A Minibinder for the Autoproteolytic Subunit of DNA Polymerase V

Let's begin with a tyrosine. It sits in a loop of our target, the autoproteolytic subunit of translesion error-prone DNA polymerase V from an unclassified Prevotella, and our starting design, a helical minibinder of 86 residues, gathers side chains around its ring.

Here is the target: MKKQEVKSGLEFYPVEQNSQLRVNIVEAAKVHAGFPSPVQDAYMNPPIDLNQELVTHPATTFVVRVVGDSMIDEGIDSGDLLLVDRSLYPSQKDLTICMVNDEFCVKRIVQRGDKVFLKSGNRKYPPIEVTPLMNLTVWGVVTWVLKRKRQY

And here is the starting binder: DIPEELKKLAEKMLKELKKLGVDVKKGENALKELEKAIKHGNDEFVQLWALLVYKYMSKVKDPEAKKVYEKYYKKYKKLAEEFKKQ

In silico complex, binder last:
């Protein structure tokens, strides 16, 4: 499989549209019913395809792997995966993949009065005002962050 | 249609600045994003990208270019205020 691009600590991959991998799902409602029920028994839902569960627009959705620590101010660590949909137009609350001076970053783009700011998801980092010296481009809207908790 | 008026006003400013030798590439890039926001009917980003066109062009140094910029910025401010009231 060919990588699309490695830029600014991000790796971009298209979503496979004909996935054959299905995984089991446990019906949480049976856990709350109050009787002893092995969750792997007759009440198990059919397996699901994670691409179908997580990806609304497969042709315009990309998996972006974060490489290195350039995105750590967003609470996004090296090895995390982002699902990014290029067909969506952002709201000011959306986390976006954008380019600033030819560098990719993950930010929210907001206007306050006559100023435009790039905000991280981490309030410890102040907003960055978009200045005349910057060149801002929106690449896509982040729809999911997949954080790896345990390596097998 | 105020979003189209915002687009046309920005186009006119960038054309006049370009004739005066100003590098308008950042302004033209913001104009393309304004066009996308208009196509998506996203009024928040129509306002945002229209503002960025003028912010990117705010540092022109040539006195004639400054006069062109100020003329269009004044018109833009009126149109932007009218848009916010809708």
């Amino acid at each position: 499989m060919k990588k699309q691009e490695v830029k600014s600590g991000l790796e971009f991959y298209p979503v496979e549209q004909n996935s054959q991998l299905r995984v089991n799902i446990v019906e949480a409602a049976k856990v709350h019913a109050g009787f002893p029920s092995p969750v792997q028994d007759a009440y198990m839902n059919p397996p699901i395809d994670l691409n179908q569960e997580l990806v609304t627009h497969p042709a315009t959705t990309f998996v972006v792997r974060v490489v290195g620590d350039s995105m750590i101010d967003e609470g996004i660590d090296s090895g995390d995966l982002l699902l990014v949909d290029r067909s969506l137009y952002p709201s000011q609350k959306d986390l976006t993949i954008c380019m600033v001076n030819d560098e990719f970053c993950v930010k929210r783009i907001v206007q306050r009065g006559d100023k435009v700011f790039l905000k991280s998801g981490n309030r410890k980092y102040p907003p960055i005002e978009v200045t005349p010296l910057m060149n801002l481009t929106v690449w896509g809207v982040v729809t999911w962050v997949l954080k790896r908790k345990r390596q097998y | 249609d105020i979003p189209e008026e915002l687009k046309k006003l920005a186009e006119k400013m960038l054309k006049e600045l370009k004739k005066l030798g100003v590098d308008v590439k950042k302004g033209e890039n913001a104009l393309k994003e304004l066009e996308k926001a208009i196509k998506h009917g996203n009024d928040e980003f129509v306002q945002l990208w229209a503002l960025l066109v003028y912010k990117y062009m705010s540092k022109v140094k040539d006195p004639e270019a400054k006069k062109v910029y100020e003329k269009y910025y004044k018109k833009y401010k009126k149109l932007a205020e009218e848009f916010k009231k809708q």

The structures are all models, and every effect on binding is computed, not measured, from how a structure predictor judges the interface.

That tyrosine is the target's Tyr89, and the binder meets it with Ala37, His40, Asn42, Phe45 and Trp49. From there the binder's third helix runs across strands bearing the target's Ile109, Gln111 and Val116, and on to a loop around Pro132. We compare each mutant with the best design so far, which I'll call the template. Changes are always in the binder, and the residues they touch are the target's.

We start with L51R. Leu51, on the third helix, packs against Gln111, Asp114 and Lys115. Predicted affinity decreases sharply, and the model cannot place the binder reliably. You might have hoped for a salt bridge to Asp114, but Lys115 is close too, and leucine's nonpolar packing probably matters more.

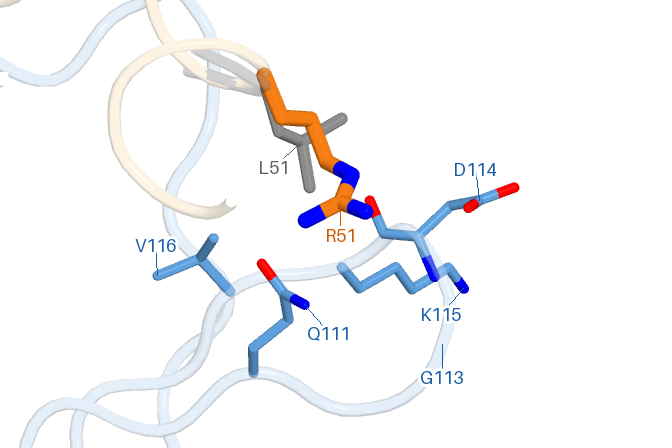
L51R near the target's Gln111, Asp114 and Lys115, with the old side chain gray, the new one orange and target residues blue. These views use one predicted model apiece and draw its polar contacts as dashes; some don't hold up in repeat predictions, and the text doesn't count them.

Next door is L52F, at a leucine that rests on Val116 and Val130. This is expected to reduce affinity greatly, again with no dependable binding mode. The likely trouble is size: a rigid ring needs more room than those valines leave.

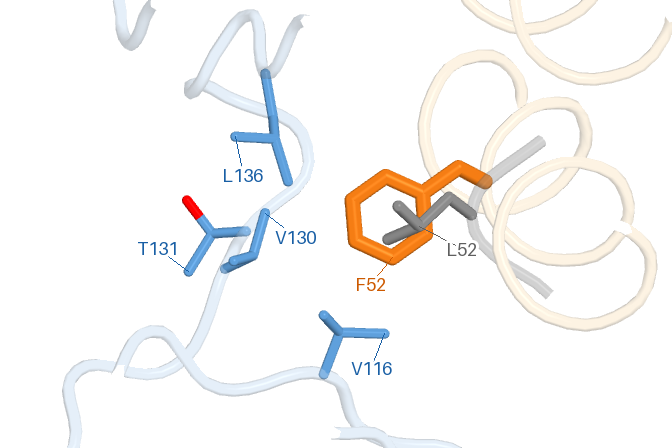
L52F beside the target's Val116, Val130 and Leu136.

Now take A37L, L48M and Y56I together. Ala37, on the second helix, touches Tyr89. Leu48 lies on Ile109 and Val116, and its backbone hydrogen-bonds to Gln111. Tyr56 contacts Pro132 and Met134 and hydrogen-bonds to the backbone of Leu136. Predicted affinity drops steeply, and no convincing complex emerges. Isoleucine cannot make the tyrosine's bond, but we can't assign the blame to any one change.

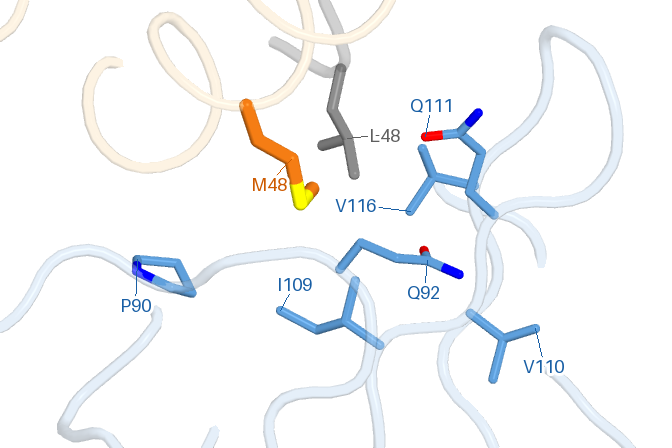
L48M among the target's Ile109, Gln111 and Val116.

What about Y56W alone, at the tyrosine that reaches Pro132, Met134 and Leu136? We get a large decrease in predicted affinity. Tryptophan settles against Val130, Thr131 and Pro132 without the bond to Leu136. The binder's Lys36 and His40 gain contacts around Tyr89, while its Lys26 and Leu48 lose their hydrogen bonds. The bigger ring seems to shift the whole binder.

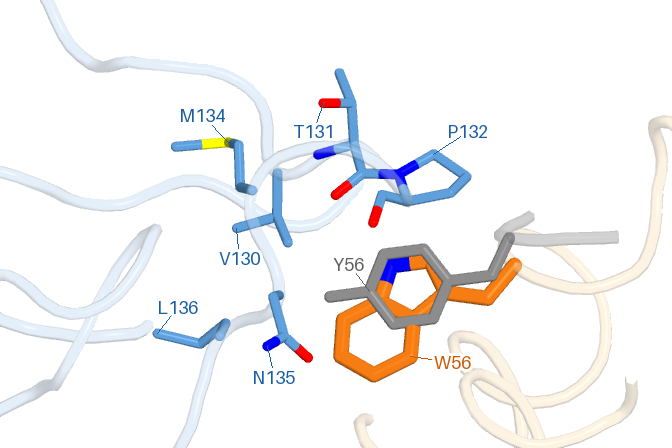
Y56W with the target's Val130, Thr131, Pro132 and Leu136.

Q47M alters a third-helix glutamine that only grazes Gln111. Predicted affinity stays about the same. Methionine hardly reaches Gln111 either, so presumably little is gained or lost. The starting design remains our template.

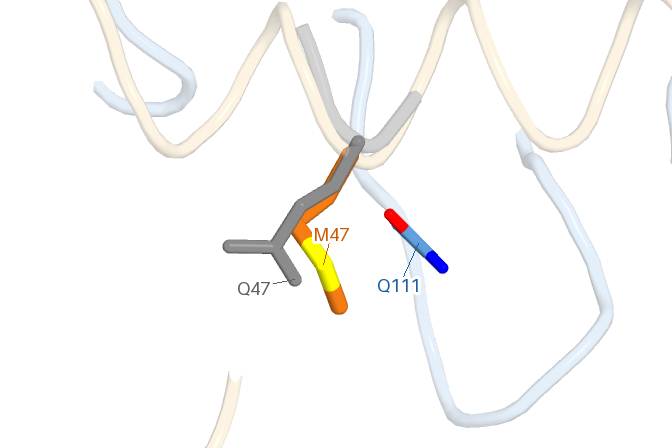
Q47M next to the target's Gln111.

Farther along that helix is K55L. Lys55 forms a salt bridge with Glu129, hydrogen-bonds to the backbone of Asp114 and leans on Pro132. The change is expected to enhance affinity, and this mutant becomes the template. Leucine packs against Val130, Thr131 and Pro132. Elsewhere, the binder's Lys26 gains a bond to the backbone of Met134, while Leu52 lets go of Val130 and Tyr56 of Met134. Exposed salt bridges compete with water, so covering this largely nonpolar patch may be the better bargain.

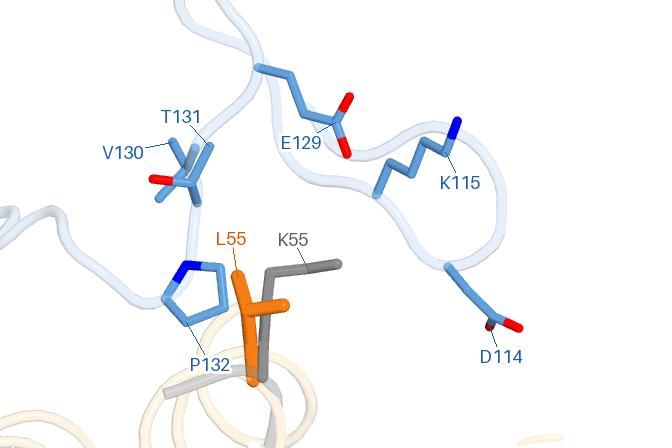
K55L amid the target's Asp114, Glu129, Val130, Thr131 and Pro132.

L55A then shortens the leucine we have just seated on Val130, Thr131 and Pro132. Predicted affinity falls a long way. Alanine merely brushes Pro132, and although the binder's Leu52 regains Val130, its Lys26 loses the bond to Met134. That suggests leucine helps by filling space, beyond simply removing a charge. We keep Leu55.

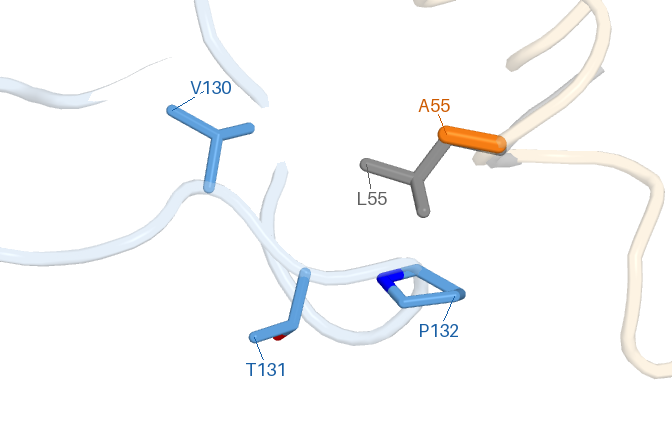
L55A facing the target's Val130, Thr131 and Pro132.

Consider L48F, L51I and Y56F. In this template Leu48 touches Ile109, Val110 and Val116, with its backbone bonded to Gln111. Leu51 lies on Gln111, Asp114 and Lys115, and Tyr56 holds Pro132 and the Leu136 backbone. The combination is expected to reduce affinity substantially. Phe48 keeps only Ile109 and Val116, Ile51 loses Lys115, and Phe56 touches Val130 and Pro132 but has no hydroxyl for Leu136. The binder's Gln47 gains a bond to Gln111, and its Trp49 trades Leu136 for Val138. Any of the losses could be responsible.

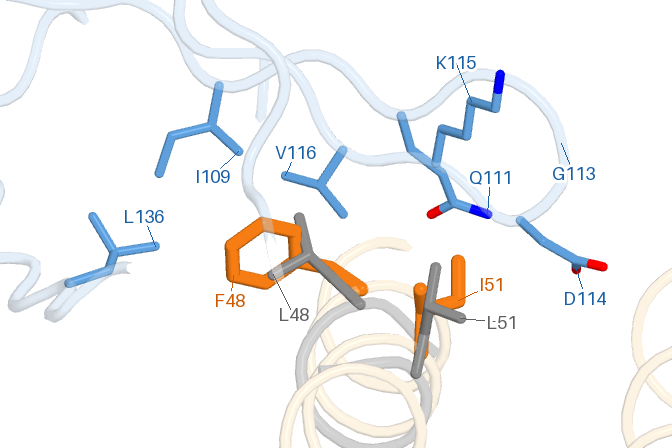
L48F and L51I near the target's Ile109, Gln111, Asp114, Lys115 and Val116.

L48I swaps that same leucine, over Ile109, Val110 and Val116, for its isomer. Predicted affinity is essentially unchanged. Isoleucine packs on Gln92, Ile109, Gln111 and Val116 without the backbone bond, and the backbone of the binder's Glu33 picks up a bond to Tyr89. It looks like an even trade between side chains of equal size, and the template keeps Leu48.

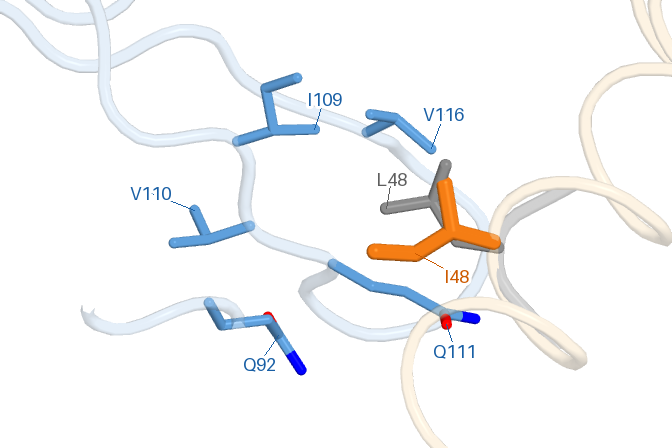
L48I with the target's Gln92, Ile109, Gln111 and Val116.

Now for L48E, L51H and L52W, at the leucines that cover the strands from Ile109 to Val116. Predicted affinity decreases heavily, leaving no trustworthy arrangement to inspect. A charge against nonpolar residues, a polar ring and a very bulky ring are all plausible culprits, and this mutant can't separate them.

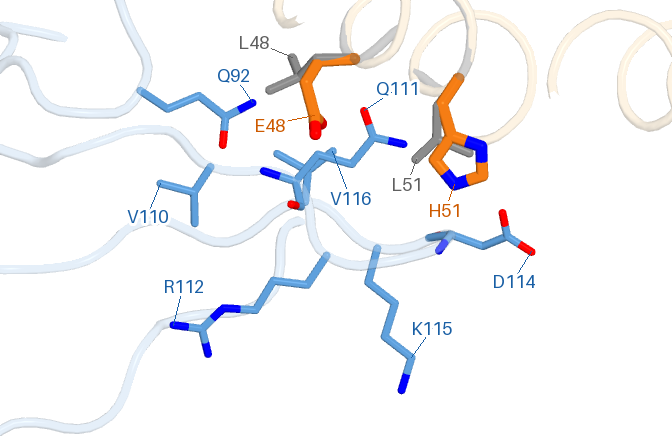
L48E and L51H, laid onto the earlier design's pose, near the target's Gln111, Asp114, Lys115 and Val116.

Another mutant combines K36R, L48I and K84E. Lys36, on the second helix, just skims Tyr89; Leu48 sits on Ile109, Val110 and Val116; and Lys84, on the fourth helix, has no lasting contact with the target. Little effect on affinity is expected. Arg36 packs on Tyr89, Ile48 repeats its earlier contacts, and Glu84 stays clear, which probably explains why reversing that charge goes unnoticed. None of these changes is kept here.

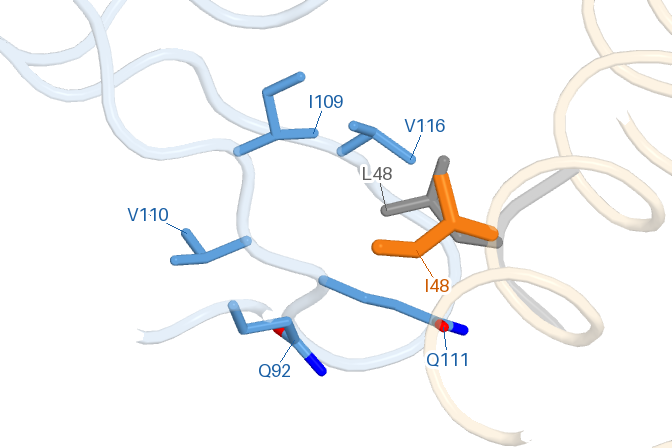
L48I against the target's Gln92, Ile109, Gln111 and Val116.

We move to E44Q, L52F and Y56E. Glu44 rests on Gln92, Leu52 on Val116, and Tyr56 on Pro132 with its bond to Leu136. Here predicted affinity decreases greatly, and the binder finds no clear position. L52F was damaging alone in the starting design and may be enough, so we learn little about the other two.

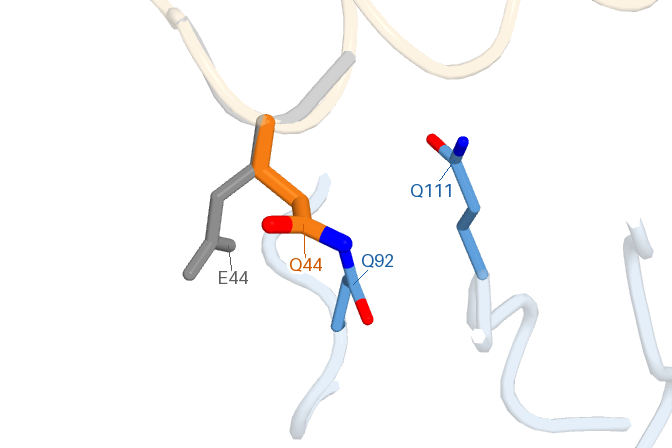
E44Q, laid onto the earlier design's pose, beside the target's Gln92 and Gln111.

Let's isolate K36R, at the lysine on the fringe of Tyr89. Predicted affinity holds steady. Arginine again packs on the tyrosine, as its flat guanidinium group often does with aromatic rings, but the added contact brings no evident benefit. Lys36 stays.

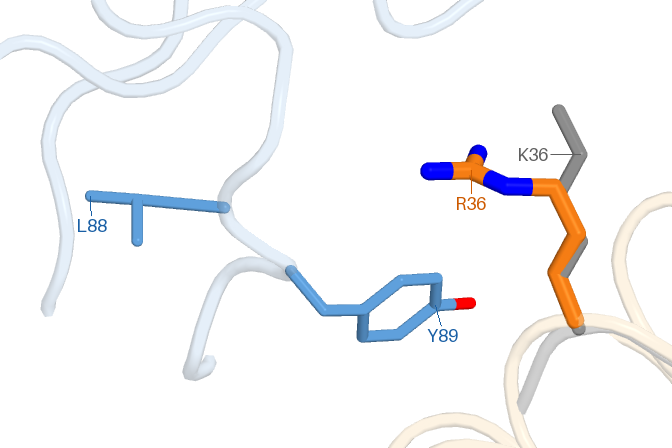
K36R by the target's Leu88 and Tyr89.

With L51E we return to the leucine on Gln111, Asp114 and Lys115. A large reduction in affinity is expected. Glutamate retains only Asp114, bringing like charges together, and new contacts from the binder's Leu48 to Gln111 and Leu52 to Val130 don't make up for it. Repulsion likely contributes, but arginine also fared badly, so the shared cause is probably the loss of leucine's nonpolar fit.

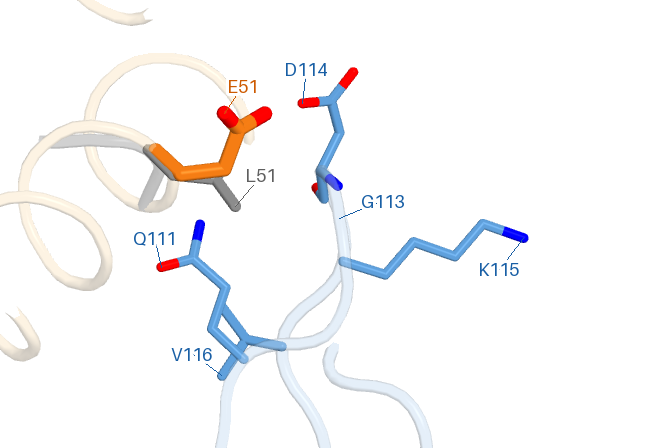
L51E near the target's Gln111, Asp114 and Lys115.

Now we try K26I, Q47S and L48I. Lys26, on the second helix, hydrogen-bonds to the backbone of Pro132 and Met134. Gln47 scarcely meets Gln111, and Leu48 lies over Ile109, Val110 and Val116. Predicted affinity increases, and all three changes enter the template. Ile26 packs on Asn135, Ser47 hydrogen-bonds to Gln111, and Ile48 again spans Gln92, Ile109, Gln111 and Val116. The binder's Leu51 also reaches Val116, and its Tyr56 regains Met134, adding a bond to that residue's backbone. Since L48I alone was neutral, I suspect the other changes or the combination, but neither K26I nor Q47S is tested separately.

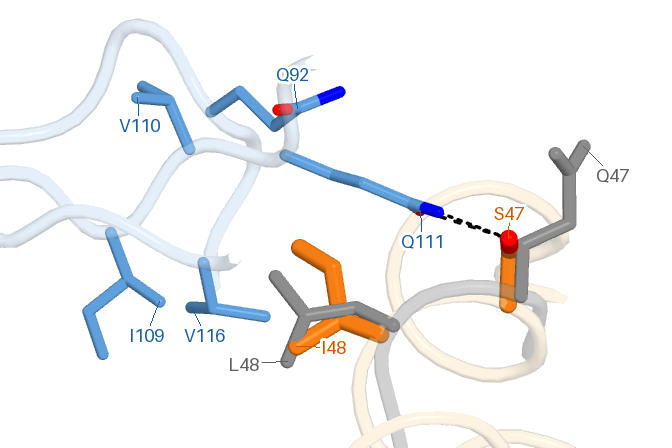
L48I and Q47S with the target's Gln92, Ile109, Gln111 and Val116.

I48Y puts a phenol ring where isoleucine touches Gln92, Ile109, Gln111 and Val116. This is expected to reduce affinity severely, and the model offers no reliable placement. Tyrosine is probably too large, which would agree with the poor showing of the mutant containing Phe48. Ile48 stays.

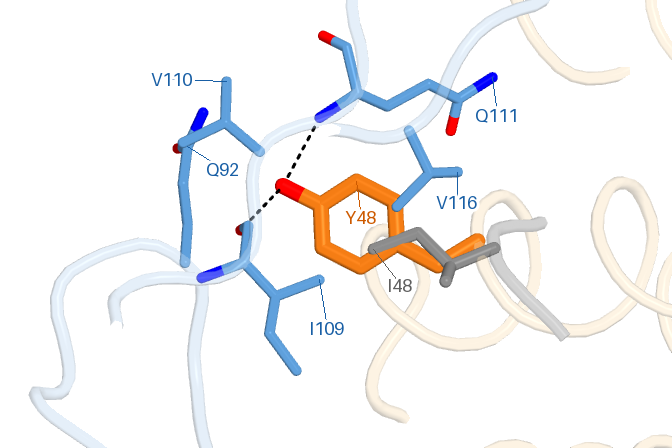
I48Y among the target's Gln92, Ile109, Gln111 and Val116.

So the best design overall carries K26I, Q47S, L48I and K55L. Its interface is modelled with confidence, and its predicted affinity is far above that of the starting design.

Here is its sequence: DIPEELKKLAEKMLKELKKLGVDVKIGENALKELEKAIKHGNDEFVSIWALLVYLYMSKVKDPEAKKVYEKYYKKYKKLAEEFKKQ

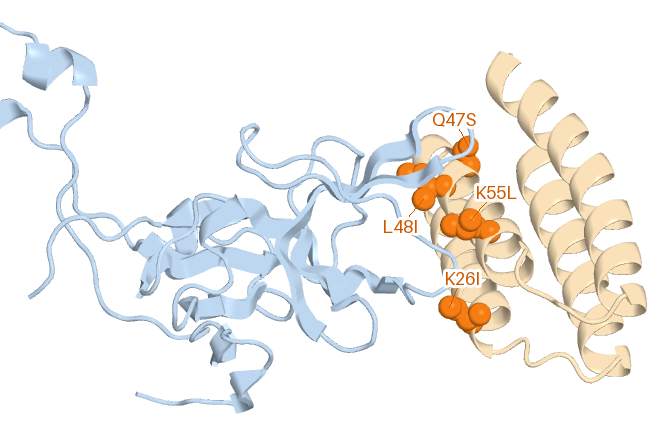
The whole final complex, with the target pale blue, the binder pale orange and the side chains that differ from the start as orange spheres.

What does this target want? The predictions favor a helix that lays medium-sized aliphatic side chains across its strands and the Pro132 loop: leucine or isoleucine at binder position 48, and leucine at 51, 52 and 55. They favor tyrosine at 56, where it can hydrogen-bond to the target's backbone. Serine at 47 and isoleucine at 26 belong to the best design, though their separate worth is unknown. The binder's Phe45 and Trp49 hold the target's Tyr89 along with Ala37, His40 and Asn42, but none of these is varied alone, so their importance is inferred from contacts.

The predictions argue against aromatic rings at 48 and 52, either charge at 51, alanine at 55 and tryptophan at 56. Extra packing on Tyr89 from position 36 appears to add little. Above all, they favor a close nonpolar fit along the third helix, even at the price of a salt bridge.